# Shaping a nanobody against an Arm DNA-binding domain

The target was an Arm DNA-binding domain-containing protein from Bacteroidota, possibly a single domain of it: MKTKTSLLFYLKKPKNYQKGPVPIYLRITVESKRAEFITGRECEPGRWNAVAGRVTGAKEAVKSVNVYLGNLEQQLLDNGRDNQKQVSERRS

The starting binder was a 113-residue nanobody: QVQLQESGGGLVQAGGSLRLSCAASGNIDEDTDFGWYRQAPGKEREFVAAILLRTITLYADSVKGRFTISRDNAKNTVYLQMNSLKPEDTAVYYCASDGAKYWGQGTQVTVSS

Predicted complex (target, then binder):
Amino acid sequence: MKTKTSLLFYLKKPKNYQKGPVPIYLRITVESKRAEFITGRECEPGRWNAVAGRVTGAKEAVKSVNVYLGNLEQQLLDNGRDNQKQVSERRS
Amino acid sequence: QVQLQESGGGLVQAGGSLRLSCAASGNIDEDTDFGWYRQAPGKEREFVAAILLRTITLYADSVKGRFTISRDNAKNTVYLQMNSLKPEDTAVYYCASDGAKYWGQGTQVTVSS
């Protein structure tokens, strides 16, 4: 019935990284299968809260990134809702 | 070892529709992730839409409700249906796969007012 899904926002440092912002990736795991994509946002590693999967700070730019990450996360919740709706609407 | 080729770009009026295709070849299976990104002149490349694990879709807020990503596994082709196009959608659109490890060369979309 419900599929076990987990989400992870993380930083993926490029090869030969020395300093500067690092791209934020989103990894989704459904059962044992994994996919990921680049979010198009970035974060300095020292400002990344890996437990929360969010950027730290109170500036507007930080809030904008965290709202964006939250919107992506919410879409996965909505997709689960849409999948449940489609299943319940099937003729059975 | 993935090759991606975009097509379907062109000039379209605001409010119009366009469908982009991304033909994928090489080491591709049903769980390969795909995404569309775009870059307008003088701007950084931005995320547009992604399809993960065959059926999971994600969209940038600016295109949600107007664009639809889909894939045809039999043809190894990913589509981006773009409706209600606006001049701000003008950009080169790129197909990417495997967590943005592989990229196509891009297709130009121009939306006129």

Numbering runs sequentially along each chain and follows no antibody scheme. All structures and binding outcomes were computed predictions, not measurements.

The site joined target strands bearing Ile28, Ala35, Phe37 and Ile38 to a helical stretch bearing Asn71, Leu72, Gln75 and Leu76. Of the nanobody's three binding loops, CDR2 spanned both parts, CDR1 reached target Lys33, and CDR3 lay by target Tyr25 and Ile38. From the binder's framework, Tyr37 met target Ile38, and Phe47 covered target Phe37 and Leu72.

## CDR1 and CDR2 across the site

The first design carried D33E in CDR1, where Asp33 had only grazed target Ala35 and Glu36. The modelled interface was about as stable as before, so the starting sequence remained the incumbent, the best design so far and the base for the next. The longer Glu33 rested against target Ala35, with no evident benefit.

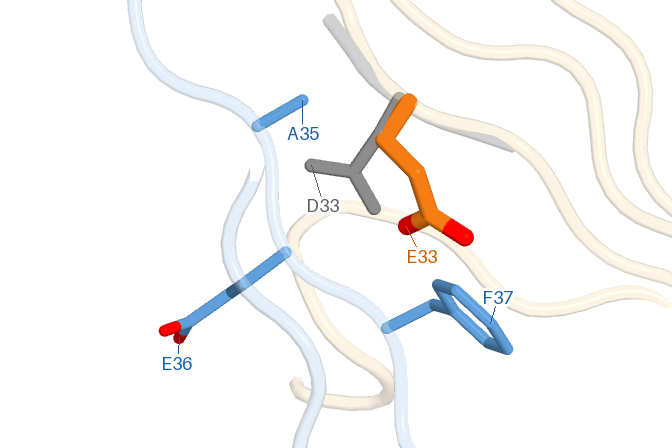
D33E beside target Ala35, Glu36 and Phe37, with the old side chain gray, the new one orange and target residues blue. In every panel, a dashed line is a polar contact in that particular model; the discussion ignores those that don't recur across predictions.

T55V replaced a CDR2 threonine that had no lasting contact with the target. Predicted binding surpassed that of the incumbent, and the substitution was kept. Val55 lay against target Gln86, Val87 and Arg90. Binder Leu53 also reached target Val87 and made a backbone hydrogen bond to Arg90, while binder Asp31 gained a salt bridge to that arginine. Exchanging a hydroxyl for a methyl probably let the loop settle against the helix, although binder Thr57 lost its backbone hydrogen bond to target Asn79.

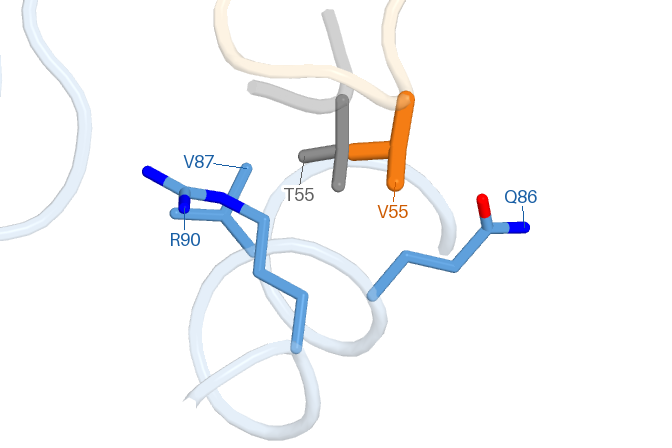
T55V with target Gln86, Val87 and Arg90.

L58I altered the CDR2 leucine that touched target Phe37, Leu72, Gln75 and Leu76. The computed verdict for binding was improvement, and Ile58 joined Val55 in the incumbent. It kept the hydrophobic partners and let go of target Gln75. Branching nearer the backbone may have suited this nonpolar patch between strand and helix.

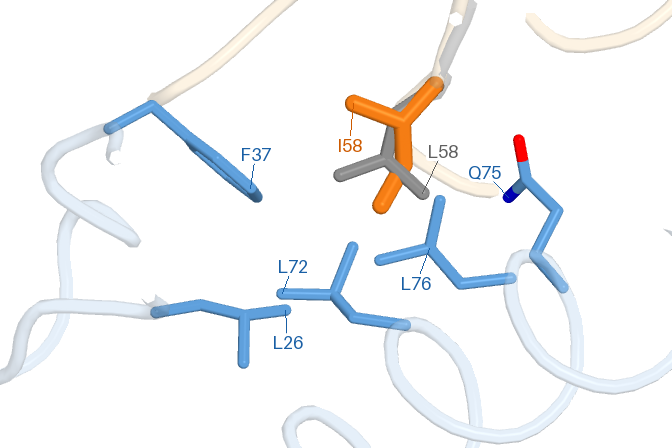
L58I among target Leu26, Phe37, Leu72, Gln75 and Leu76.

L52N/I56N/A100V changed CDR2 and CDR3 together. Binder Leu52 had contacted target Ile28, Ala35 and Phe37, binder Ile56 had met target Ile28, Asn83 and Val87, and binder Ala100 had touched target Ile38. The interface was predicted to be far less stable, and the design was dropped. The nanobody could not be placed reliably. Polar amides facing a hydrophobic surface were a plausible cause, but no substitution was tested separately.

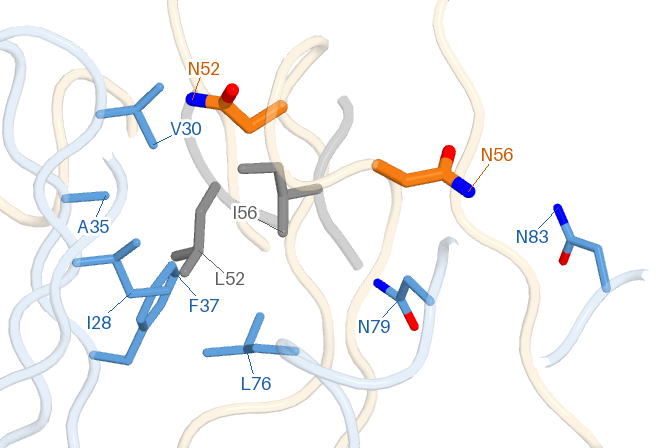
L52N and I56N near target Ile28, Val30, Ala35, Phe37 and Asn83.

L52F put an aromatic ring in place of the same leucine, over target Ile28, Ala35 and Phe37. Predicted binding trailed far behind the incumbent's, so Leu52 stayed. Phe52 kept the same partners, and binder Ile56 added target Val30. These contacts did not explain the loss, though the ring may have been too bulky to fit well.

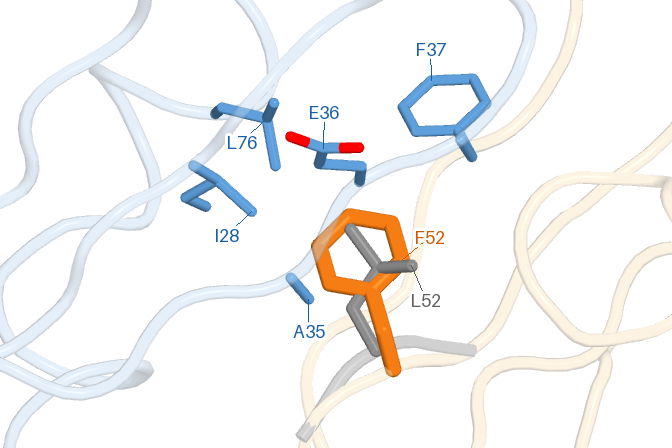
L52F facing target Ile28, Ala35 and Phe37.

## CDR1, CDR3 and the target's strands

D29S removed a charge from a CDR1 position with no consistent target partner. The predicted verdict was essentially no change, and the incumbent stood. Ser29 found no partner either, which probably explained the indifference.

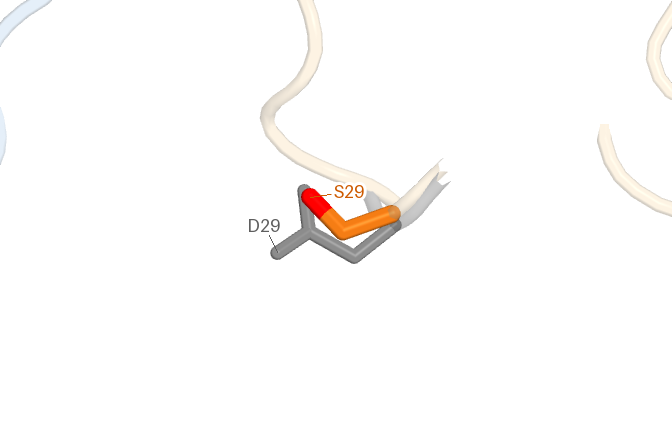
D29S, with no target residue near enough to be drawn.

V55T/I58L/G99A combined two reversions with a CDR3 substitution. Binder Val55 had touched target Gln86 and Val87, binder Ile58 had covered target Phe37, Leu72 and Leu76, and the backbone of binder Gly99 had hydrogen-bonded to target Tyr25. The modelled interface was much less stable, and the design was set aside. Thr55 disengaged, Leu58 traded target Leu72 for Gln75, and Ala99 leaned on target Tyr25 and Glu36. Undoing two earlier gains likely contributed, while the effect of Ala99 remained unknown.

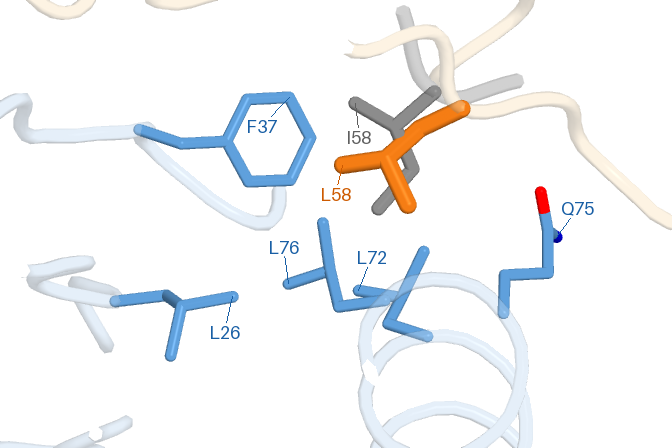
The I58L substitution of this design, with target Phe37, Leu72, Gln75 and Leu76.

D29S/D33V/A100G changed the binder's unengaged Asp29, its Asp33 at the fringe of target Ala35 and Glu36, and its Ala100 against target Ile38. Computed binding exceeded that of the incumbent, and all three substitutions were carried forward. Ser29 stayed free, Val33 sat on target Ala35, and Gly100 only brushed target Ile38. Binder Gly99 exchanged its bond to target Tyr25 for a backbone-to-backbone hydrogen bond with Ile38, which binder Trp103 now touched too. Glycine may have let the backbones pair while valine supplied a nonpolar contact, but the credit could not be divided.

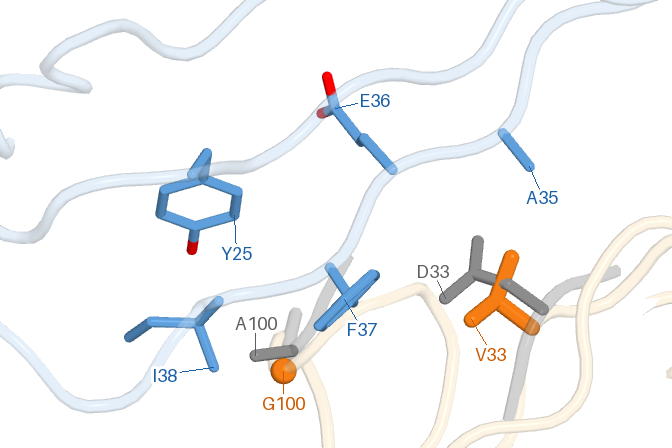
D33V and A100G along target Tyr25, Ala35, Glu36, Phe37 and Ile38.

V33K placed a lysine where the binder's valine had met target Ala35. The computed verdict was severe impairment, and Val33 was retained. No dependable binding arrangement emerged. Since both acidic residues had been accommodated here, the trouble may have been lysine's length or its positive charge near a target strand bearing Lys33 and Arg34.

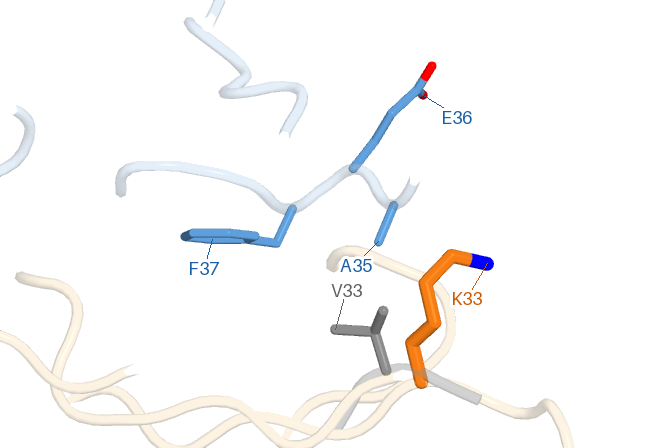
V33K next to target Ala35, Glu36 and Phe37.

## The rim at target Val87 and Arg90, and the strand at Ile38

V55T alone restored threonine where the binder's valine had lain against target Gln86 and Val87. The interface was predicted to be less stable, so Val55 stayed. Thr55 made no lasting contact, and the links from binder Asp31 and Leu53 to target Arg90 vanished, as did the contact of Leu53 with target Val87. Binder Thr57 regained its bond to target Asn79. This near mirror image of T55V suggested that the valine helped hold its neighbours on the rim.

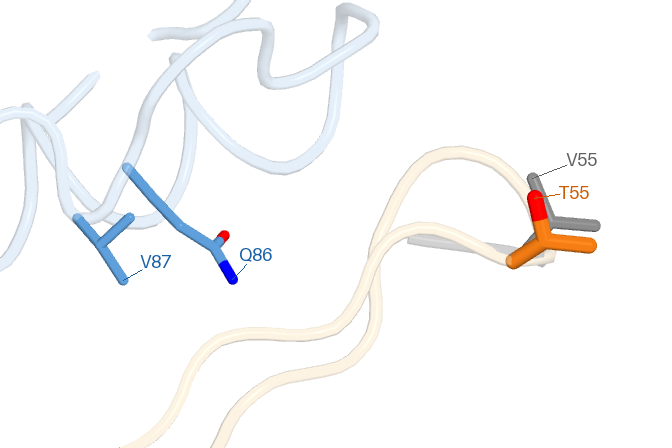
V55T beside target Gln86 and Val87.

D31Y replaced the CDR1 aspartate that formed a salt bridge with target Arg90. Predicted binding fell short of the incumbent's, and the design was dropped. Tyr31 hydrogen-bonded to target Lys33 instead, and binder Leu53 lost its backbone bond to target Arg90. The new hydrogen bond apparently could not make up for the charge pair.

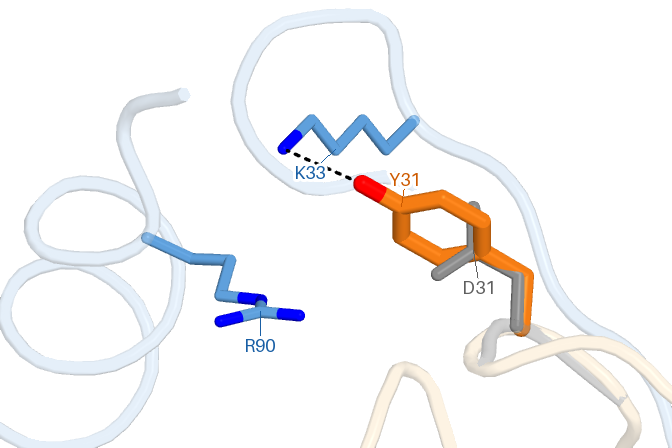
D31Y with target Lys33 and Arg90.

G100S added a side chain to the CDR3 glycine that skimmed target Ile38. The modelled verdict was a large impairment, and Gly100 remained. Ser100 pressed on target Ile38, and binder Gly99 again bonded to target Tyr25, while binder Asp31, Leu53 and Arg54 lost interactions with target Arg90. Even this small side chain may have shifted the nanobody enough to loosen another part of the interface.

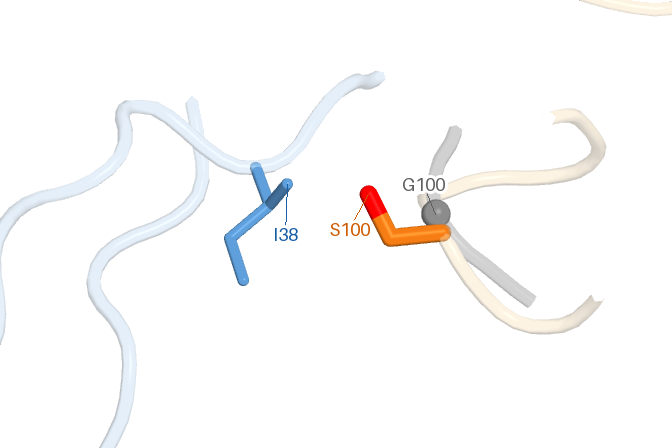
G100S against target Ile38.

R54E/V55T/I58L altered three CDR2 residues. Arg54 had rested on target Arg90 despite their like charges, Val55 on target Gln86 and Val87, and Ile58 on target Phe37, Leu72 and Leu76. The computed interface was far less stable, and the incumbent stood. Neither Glu54 nor Thr55 held a target contact, Leu58 added target Gln75, and binder Asp31 and Leu53 lost their bonds to target Arg90. The charge reversal thus created no salt bridge, but its own effect could not be separated from the likely cost of the two reversions.

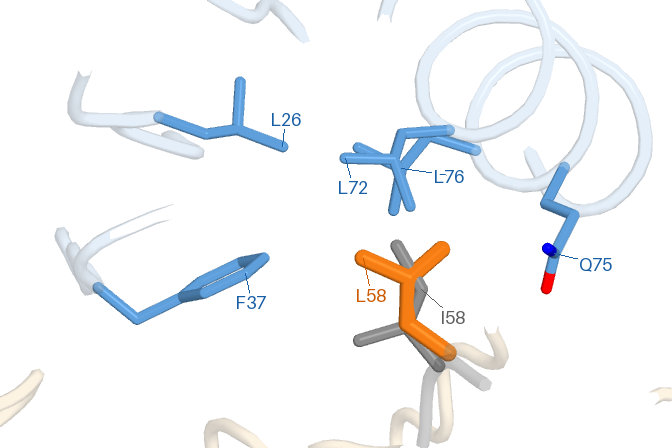
I58L from this design, among target Phe37, Leu72, Gln75 and Leu76.

## The surface around target Phe37 and Gln75

L52I moved the branch point of the CDR2 leucine, which in this incumbent touched target Ala35 and Phe37. Predicted binding trailed that of the incumbent, and leucine was kept. Ile52 contacted target Ile28 instead, and binder Trp103 left target Ile38. Taken with L52F, this suggested that the position needed leucine's shape as well as its hydrophobicity.

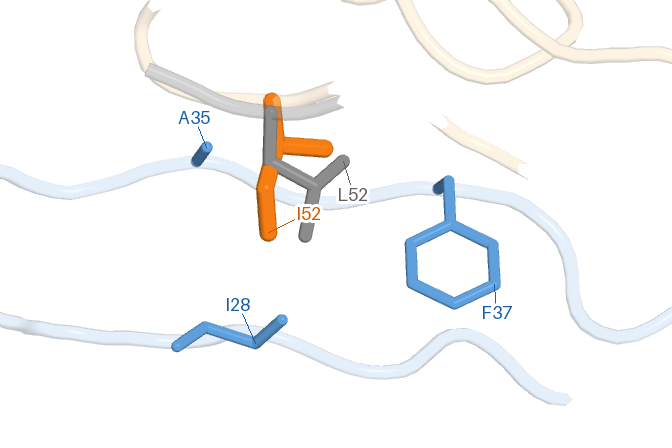
L52I with target Ile28, Ala35 and Phe37.

I58R introduced a long, charged side chain where isoleucine had covered target Phe37, Leu72 and Leu76. The predicted verdict was heavy impairment, and the design was discarded. The nanobody shifted, with Arg58 hydrogen-bonding to target Thr5 and the Leu76 backbone and lying along Leu76 and Asn79. Binder Glu44 gained a salt bridge to target Arg41, but binder Asp31, Leu52 and Leu53 lost their hold on target Arg90, Phe37 and Ala35, respectively. The new polar contacts probably failed to repay the disrupted hydrophobic packing.

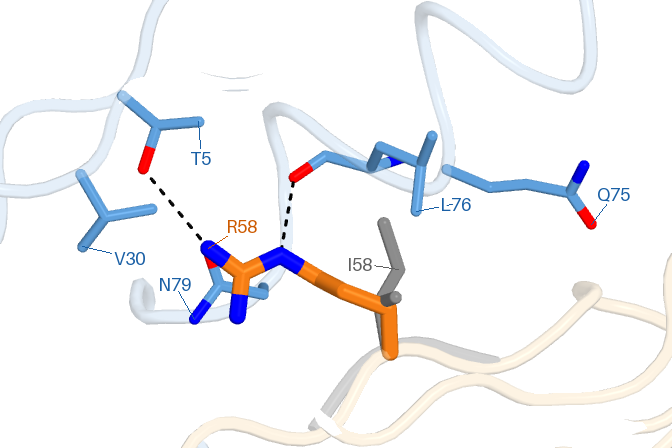
I58R with the old binder laid onto the new pose, near target Thr5, Val30, Gln75, Leu76 and Asn79.

Y59H changed a CDR2 tyrosine whose backbone hydrogen-bonded to target Gln75. The modelled interface was roughly as stable as before, and Tyr59 stayed. His59 made the same bond, presumably because that bond depended little on the side chain.

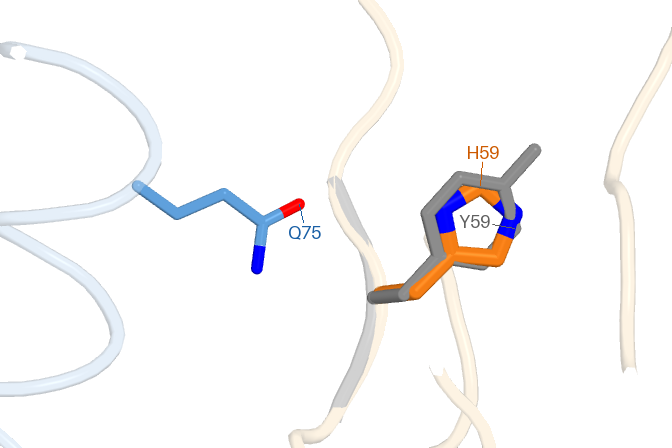
Y59H beside target Gln75.

I58L, now on its own, replaced the binder's isoleucine over target Phe37, Leu72 and Leu76. Computed binding lagged behind the incumbent's, and Ile58 was retained. Leu58 kept all those partners and added target Gln75. The result agreed with the earlier L58I design and suggested that fit mattered more than a wider reach.

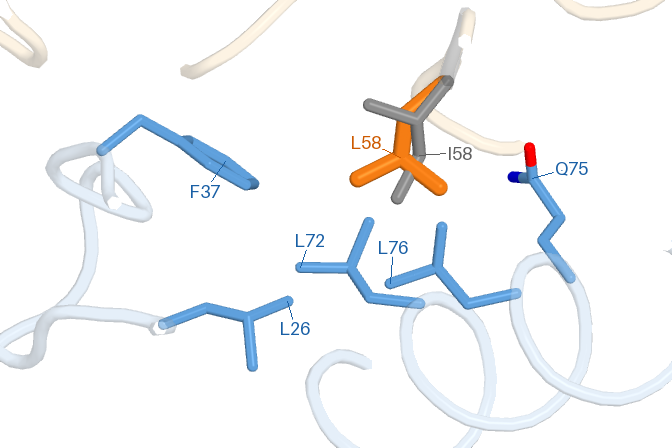
I58L facing target Leu26, Phe37, Leu72, Gln75 and Leu76.

E30D/A50V/T57E spanned CDR1 and CDR2. Binder Ala50 had sat against target Phe37, while binder Glu30 and Thr57 had just reached target Arg91 and Gln75, respectively. The computed verdict was a major impairment, and nothing was carried forward. Asp30 had no stable partner, and Val50 and Glu57 kept their predecessors' contacts. Binder Val33 left target Ala35, and binder Asp31 and Leu53 lost their bonds to target Arg90. Extra bulk at position 50 might have wedged the surfaces apart, but any of the three substitutions could have contributed.

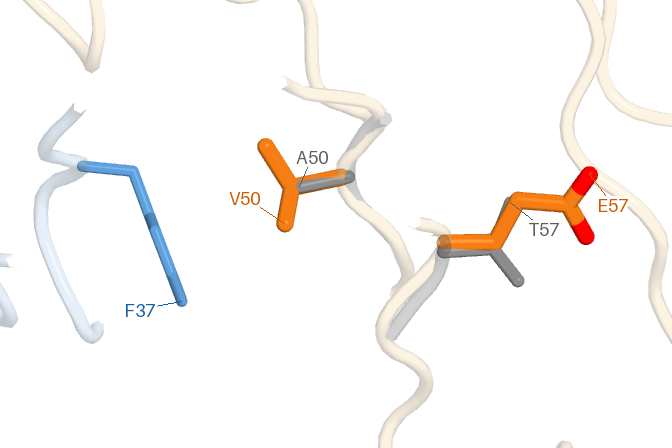
A50V and T57E with target Phe37.

V33E/T57P/I58L replaced binder Val33 on target Ala35, binder Thr57 at the edge of target Gln75, and binder Ile58 on target Phe37, Leu72 and Leu76. The interface was predicted to be less stable, and the incumbent remained. Glu33 lay against target Glu36, Pro57 still hardly met target Gln75, and Leu58 added that glutamine to its partners. Binder Gly99 and Trp103 lost their links to target Ile38. Leu58 had been unfavorable alone and may have accounted for much of the decline.

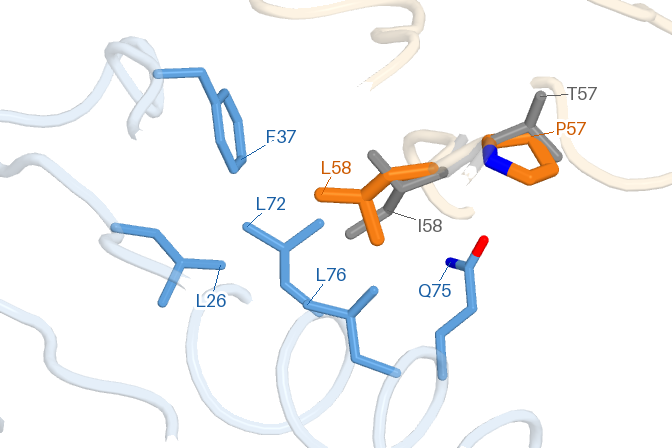
I58L and T57P near target Phe37, Leu72, Gln75 and Leu76.

## The whole interface

The best design overall carried D29S/D33V/T55V/L58I/A100G: QVQLQESGGGLVQAGGSLRLSCAASGNISEDTVFGWYRQAPGKEREFVAAILLRVITIYADSVKGRFTISRDNAKNTVYLQMNSLKPEDTAVYYCASDGGKYWGQGTQVTVSS

Its interface was modelled with confidence, and its predicted binding was far better than that of the starting nanobody.

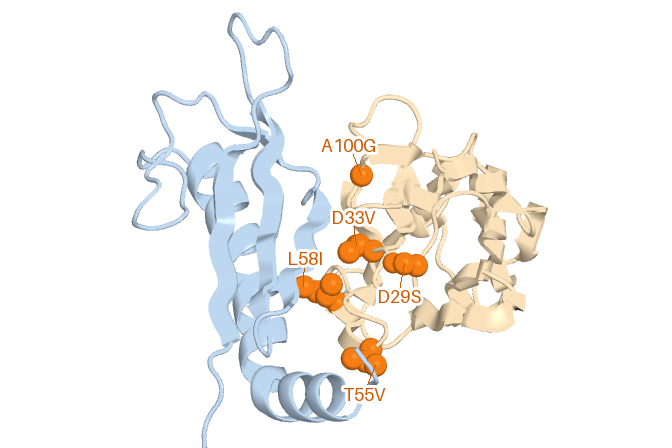
The final complex, with the target pale blue, the binder pale orange and the side chains that differ from the start as orange spheres.

The predictions favored a hydrophobic CDR2 with closely matched shapes. The clearest cases were binder Leu52 on target Ala35 and Phe37, binder Val55 on target Gln86 and Val87, and binder Ile58 on target Phe37, Leu72 and Leu76. Binder Tyr37, Phe47, Ala50, Leu53 and Ile56 extended this surface, though none was varied alone.

Around that core, the predictions favored aspartate at binder position 31 to pair with target Arg90, and glycine at 100, beside the backbone bond to target Ile38. A compact nonpolar valine appeared to suit binder position 33, although its gain came only in combination. Positions 29 and 59 tolerated the substitutions tried.

The predictions argued against phenylalanine or isoleucine at binder position 52, threonine at 55, leucine or arginine at 58, tyrosine at 31, lysine at 33 and serine at 100. Several of these made new contacts while disturbing others, so the favored side chain was one that fitted its own patch and left the rest of the interface in place.